A helical proline, lying near a glutamate and the edge of a β-strand, marked the site on bacterial fluoroacetyl-CoA thioesterase against which a nanobody was modelled. All structures were computed, and each gain, loss or retention of binding was likewise calculated rather than measured.

Target sequence: MHIPVGVSATKTWTVTRELTIARVDDRLPAVLATPMMIYLMEIAAAEAIQPYLPEGWISVGISVAVRHLAATPVGMTVTARAEVVAVDERSVTFSVEAYDEREKIGEGTHARAPIELARFLHRLAVKTPPETA

Starting nanobody: DVQLVESGGGLVQPGGSLRLSCAASGRTFILKRMGWFRQAPGKEREFIGAIYLLSETIYYALSEKGRFTISRDNSKNTLYLQMNSLRPEDTAVYYCAASLKSYGNVNDFDYWGQGTLVTVSS

Residues were numbered sequentially along each chain, not by an antibody scheme. In the starting model, binder Ile58 (CDR2) and Tyr60 (framework) paired backbone to backbone with Thr10 and Ser8 of the target strand. The CDR2 residues Tyr52, Ser55 and Thr57 hydrogen-bonded to target Glu47, while binder Tyr59 lay against target Ala9 and Pro51. From CDR3, Tyr103 rested on target Gln50, and the backbones of Asn105 and Val106 bonded to that of target Pro51. Each mutant was made from, and compared with, the best design so far, called the parent sequence.

Phe29Ser with Asn105Arg left predicted affinity about the same. Neither residue at CDR1 position 29 had a lasting contact with the target. In CDR3, the arginine only brushed target Pro51, where asparagine had made a backbone hydrogen bond. Neither swap was kept.

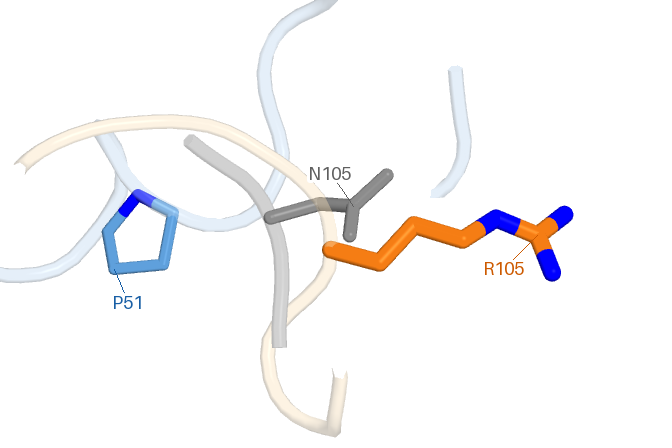
Asn105Arg beside target Pro51, with the old side chain gray, the new one orange and the target blue. Only one of the repeated predictions is pictured each time, with dashes for its possible hydrogen bonds; some don't hold up in repeat predictions, and the text doesn't count them.

Asn105Arg alone was expected to make little difference. The backbone bond to target Pro51 again gave way to a glancing contact, suggesting that this bond was dispensable or that its loss was offset. The parent sequence stayed as it was.

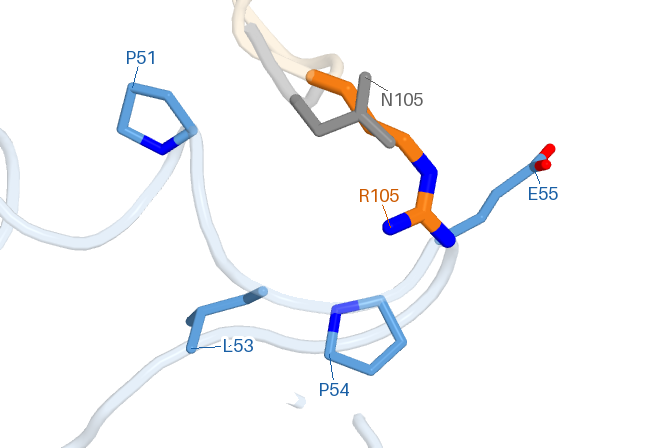
Asn105Arg with target Pro51, Leu53, Pro54 and Glu55.

Ser102Glu with Asn105Arg was predicted to boost binding greatly. Arg105 now hydrogen-bonded to the backbone of target Pro51, whereas CDR3 position 102 had no stable target contact before or after. Because the arginine alone had been neutral, the gain depended on Glu102, which may have acted through the shape or charge balance of the loop. This mutant became the parent sequence.

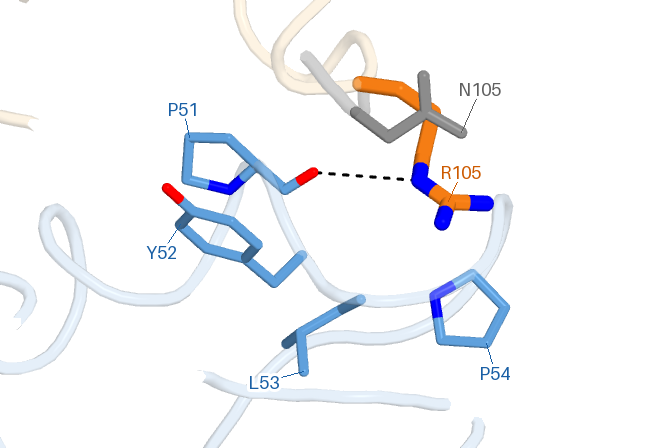
Asn105Arg with target Pro51, Tyr52, Leu53 and Pro54.

With Tyr59Asn, predicted affinity fell sharply. The CDR2 tyrosine had spanned target Ala9 on the strand and Pro51 on the helix, and without it the nanobody could not be placed reliably. A short, polar amide probably could not cover these nonpolar residues as the ring had. Tyr59 was retained.

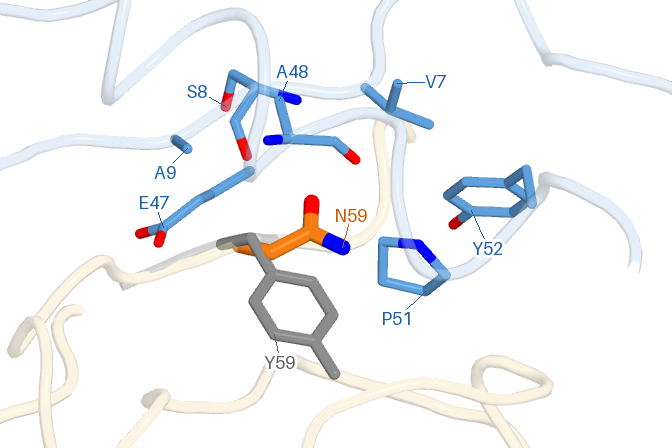
Tyr59Asn overlaid on the parent pose, near target Ala9, Ala48 and Pro51.

Tyr52Phe with Ser55Arg was expected to hurt badly and was discarded. Binder Tyr52 had leaned on target Glu47 and bonded to its backbone, while Ser55 had bonded to target Glu47 and, through its own backbone, Lys11. The mutant gave no dependable complex. Both CDR2 swaps removed a hydroxyl, and offering the glutamate a positive charge evidently did not compensate, although the two effects could not be separated.

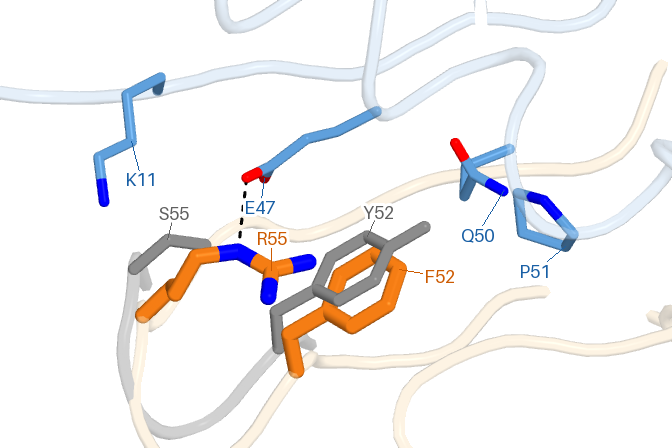
Ser55Arg and Tyr52Phe with target Lys11, Glu47, Gln50 and Pro51.

Lys32Gly with Arg105Gly was predicted to diminish binding severely. Lys32 in CDR1 had made no persistent target contact, but Arg105 had bonded to the backbone of target Pro51. The mutant's position on the target was uncertain, perhaps because the glycines loosened their loops as well as removing side chains. The parent sequence stood.

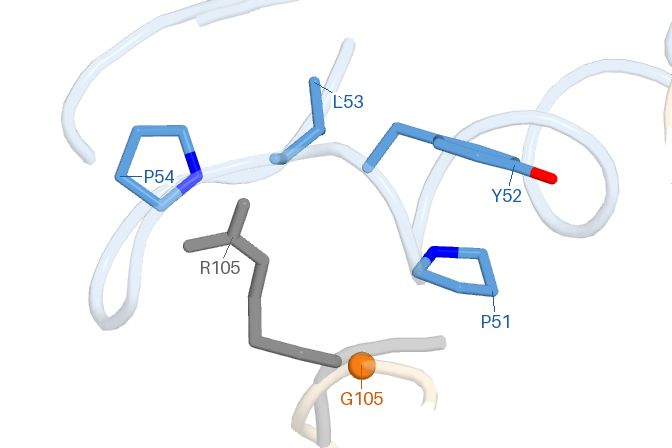
Arg105Gly overlaid on the parent pose, near target Pro51, Tyr52, Leu53 and Pro54.

Ser99Gly was expected to enhance affinity. Neither serine nor glycine at this CDR3 position engaged the target steadily, so the contacts did not explain the gain. Glycine tolerates backbone angles that other residues resist and may have let the loop settle more comfortably. The swap joined Glu102 and Arg105 in the parent sequence.

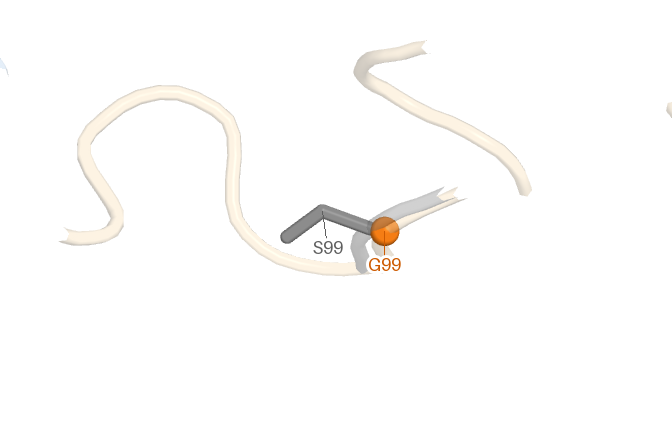
Ser99Gly, with no target residue near enough to be drawn.

Tyr52Phe with Arg105Ile caused a steep fall in predicted affinity and was not kept. In the current parent, Arg105 only grazed target Pro51, Leu53 and Pro54, while binder Tyr52 still bonded to the backbone of target Glu47. No trustworthy arrangement emerged for the mutant. Loss of the tyrosine hydroxyl was a plausible cause, but a β-branched isoleucine could also have disturbed CDR3.

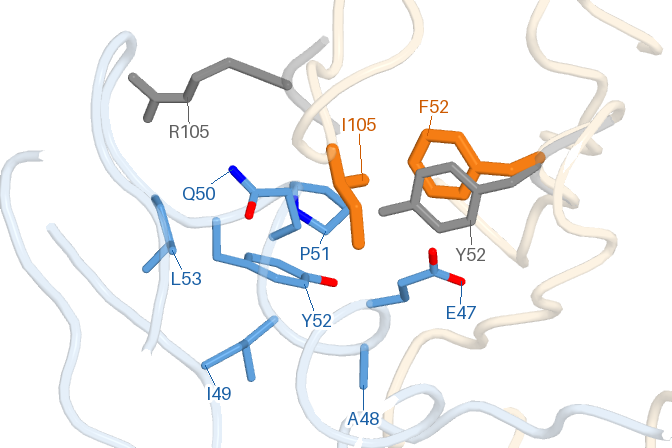
Arg105Ile and Tyr52Phe overlaid on the parent pose, along target Glu47 to Leu53.

The reversion Arg105Asn was expected to reduce affinity. Asparagine kept a light touch on target Pro51 but not on Leu53 or Pro54, and binder Val106 lost its packing against the proline. Arginine, neutral in the starting design, therefore seemed useful in the altered loop, possibly by helping to seat its neighbor. It stayed in the parent sequence.

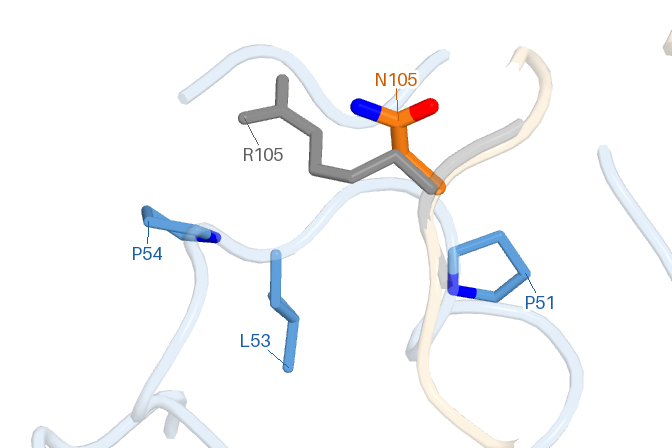
Arg105Asn with target Pro51, Leu53 and Pro54.

For Tyr59Leu with Gly104Met, predicted affinity fell far below that of the parent sequence. Tyr59 had covered target Ala9 and Pro51, and Gly104 in CDR3 had just reached the same proline. The mutant had no well-defined binding mode and was dropped. Leucine may have been a poor substitute for a flat ring, or methionine may have crowded the loop.

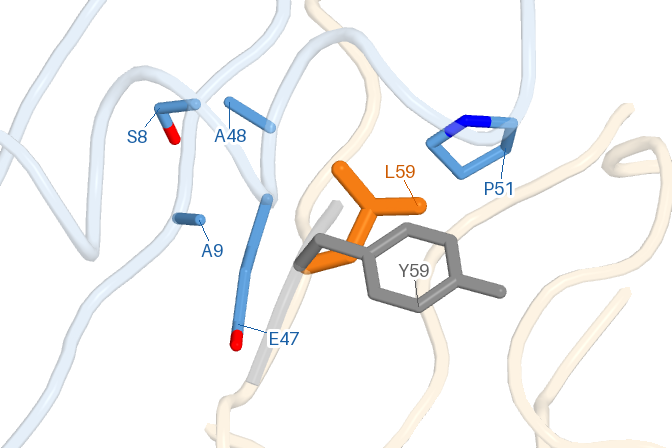
Tyr59Leu with target Ser8, Ala9, Glu47, Ala48 and Pro51.

Tyr52Leu with Tyr103Phe was predicted to diminish binding greatly and was set aside. The two tyrosines had met target Glu47 and Gln50, respectively, and the mutant could not be positioned with confidence. Leucine lacked both ring and hydroxyl, whereas phenylalanine kept the ring, making position 52 the likelier, though unproven, source of the loss.

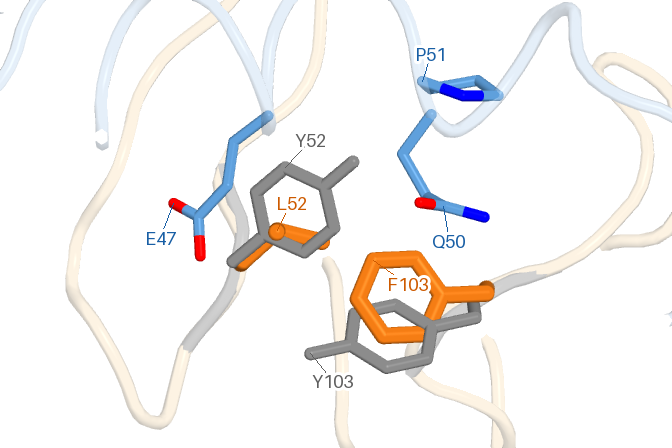
Tyr103Phe and Tyr52Leu overlaid on the parent pose, near target Glu47, Gln50 and Pro51.

Gly104Lys with Val106Tyr was expected to reduce affinity substantially. Like the valine, Tyr106 bonded backbone to backbone with target Pro51 and sat against target Pro51 and Tyr52. Lys104 kept a faint contact with the proline and added one with target Glu55. These similar contacts did not account for so large a loss, which might have reflected strain in CDR3. Neither swap was adopted.

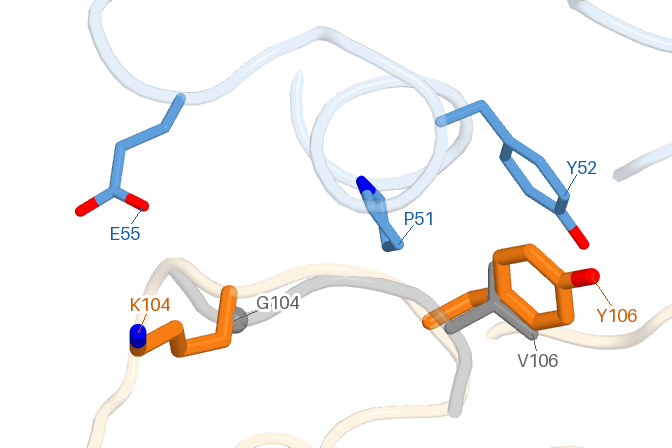
Val106Tyr and Gly104Lys with target Pro51, Tyr52 and Glu55.

With Leu31Ile and Ile58Thr together, predicted affinity fell. CDR1 position 31 had no consistent target contact in either form. Thr58 preserved the backbone pairing with target Thr10 and even added a hydrogen bond to that residue. Such a bond need not bring a net gain, since polar groups give up water to form it. The parent sequence was unchanged.

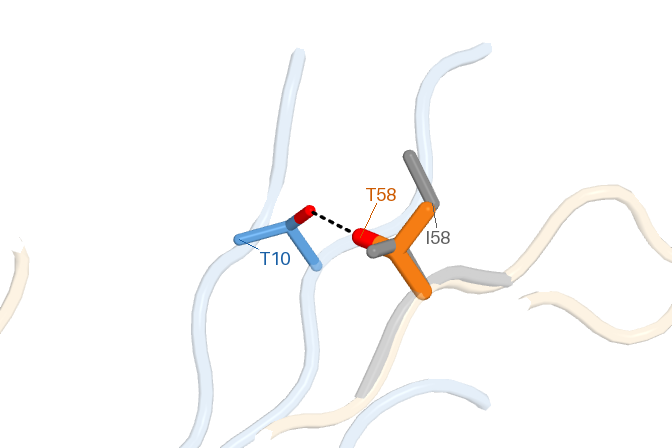
Ile58Thr beside target Thr10.

Tyr52Asn with Val106Arg was expected to hurt severely and was rejected. Binder Tyr52 had engaged target Glu47, and Val106 had nestled against target Pro51 and Tyr52. No reliable complex was obtained. Asparagine was probably too short to replace the tyrosine, and a charged arginine may have suited the valine's largely nonpolar patch poorly.

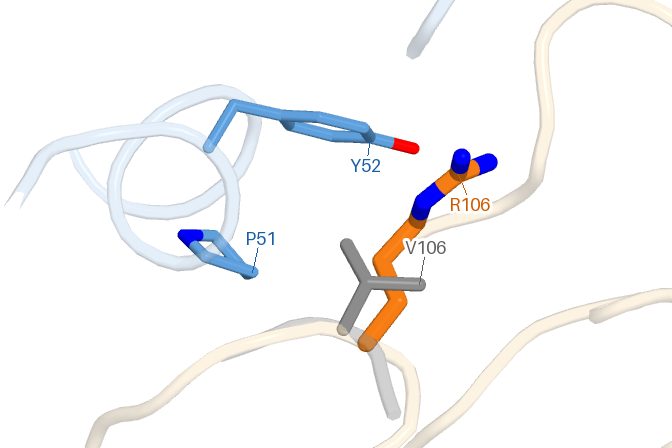
Val106Arg overlaid on the parent pose, near target Pro51 and Tyr52.

Ile58His with Tyr59Ser brought a large drop in predicted affinity. The original pair had linked backbone pairing at target Thr10 with packing on target Ala9 and Pro51, and the mutant's placement was unresolved. Given the result for Tyr59Asn, loss of the ring could have sufficed, leaving the role of histidine unknown. Both original residues were kept.

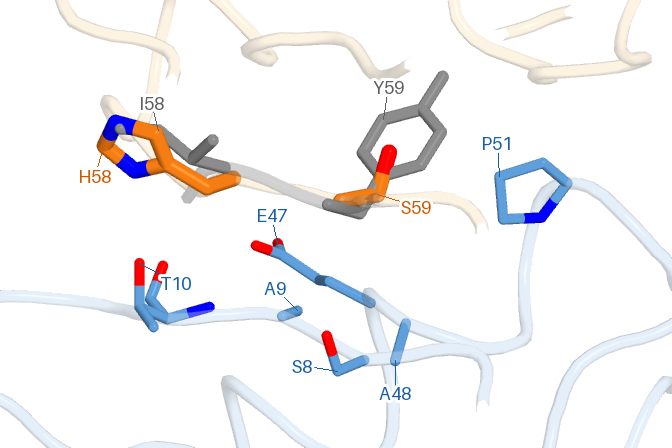
Tyr59Ser and Ile58His overlaid on the parent pose, near target Ala9, Thr10 and Pro51.

Tyr52Lys with Thr57Asn was predicted to diminish binding sharply and was not carried forward. Both original residues had pressed against target Glu47 and hydrogen-bonded to it, with Thr57 also resting on target Lys11. The mutant found no convincing orientation. As with the pair containing Ser55Arg, a positive charge seemed no replacement for well-placed hydroxyls around the glutamate.

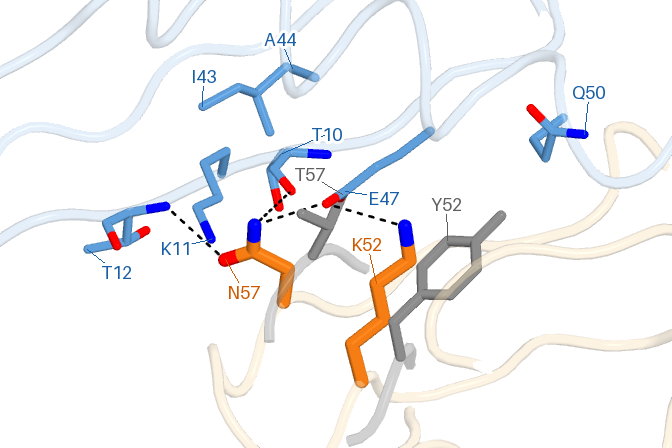
Thr57Asn and Tyr52Lys with target residues including Lys11, Ile43, Ala44 and Glu47.

Ile58Ser was expected to reduce affinity and was not kept. The backbone bond to target Thr10 survived, so the contacts offered no direct explanation. Isoleucine's nonpolar bulk and preference for β-strands may have steadied this part of the binder, a reading also consistent with the threonine and histidine mutants.

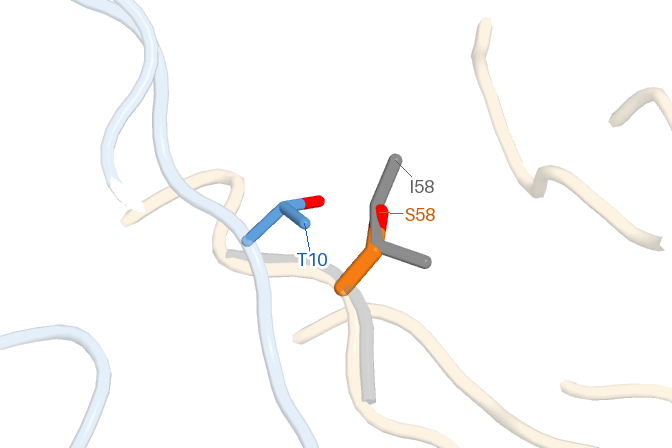
Ile58Ser beside target Thr10.

The best design overall carried Ser99Gly, Ser102Glu and Asn105Arg, all in CDR3. Its interface was modelled with confidence, and its predicted affinity was far above that of the starting nanobody.

Final sequence: DVQLVESGGGLVQPGGSLRLSCAASGRTFILKRMGWFRQAPGKEREFIGAIYLLSETIYYALSEKGRFTISRDNSKNTLYLQMNSLRPEDTAVYYCAAGLKEYGRVNDFDYWGQGTLVTVSS

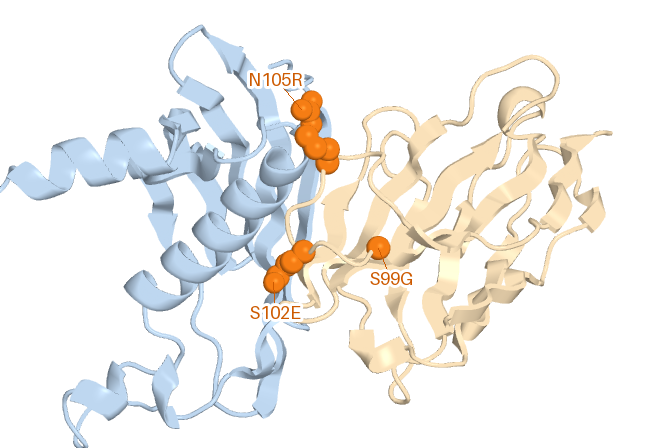
The final complex, with the target pale blue, the binder pale orange and the side chains that differ from the start as orange spheres.

Overall, the predictions favored a binder that paired with the target strand through the backbones of Ile58 and Tyr60, with framework Leu62 resting on target Gly6. They favored hydroxyl-bearing Tyr52, Ser55 and Thr57 around target Glu47, and an aromatic Tyr59 across target Ala9 and Pro51. In CDR3, the preferred design set Tyr103 on target Gln50 and a compact, nonpolar Val106 on target Pro51 and Tyr52, with Gly99, Glu102 and Arg105 apparently helping indirectly. The predictions argued against small polar residues at binder positions 58 and 59. They also disfavored replacing binder Tyr52, trading the hydroxyls near target Glu47 for positive charge, and enlarging Gly104 or Val106, although those cautions rested only on paired swaps.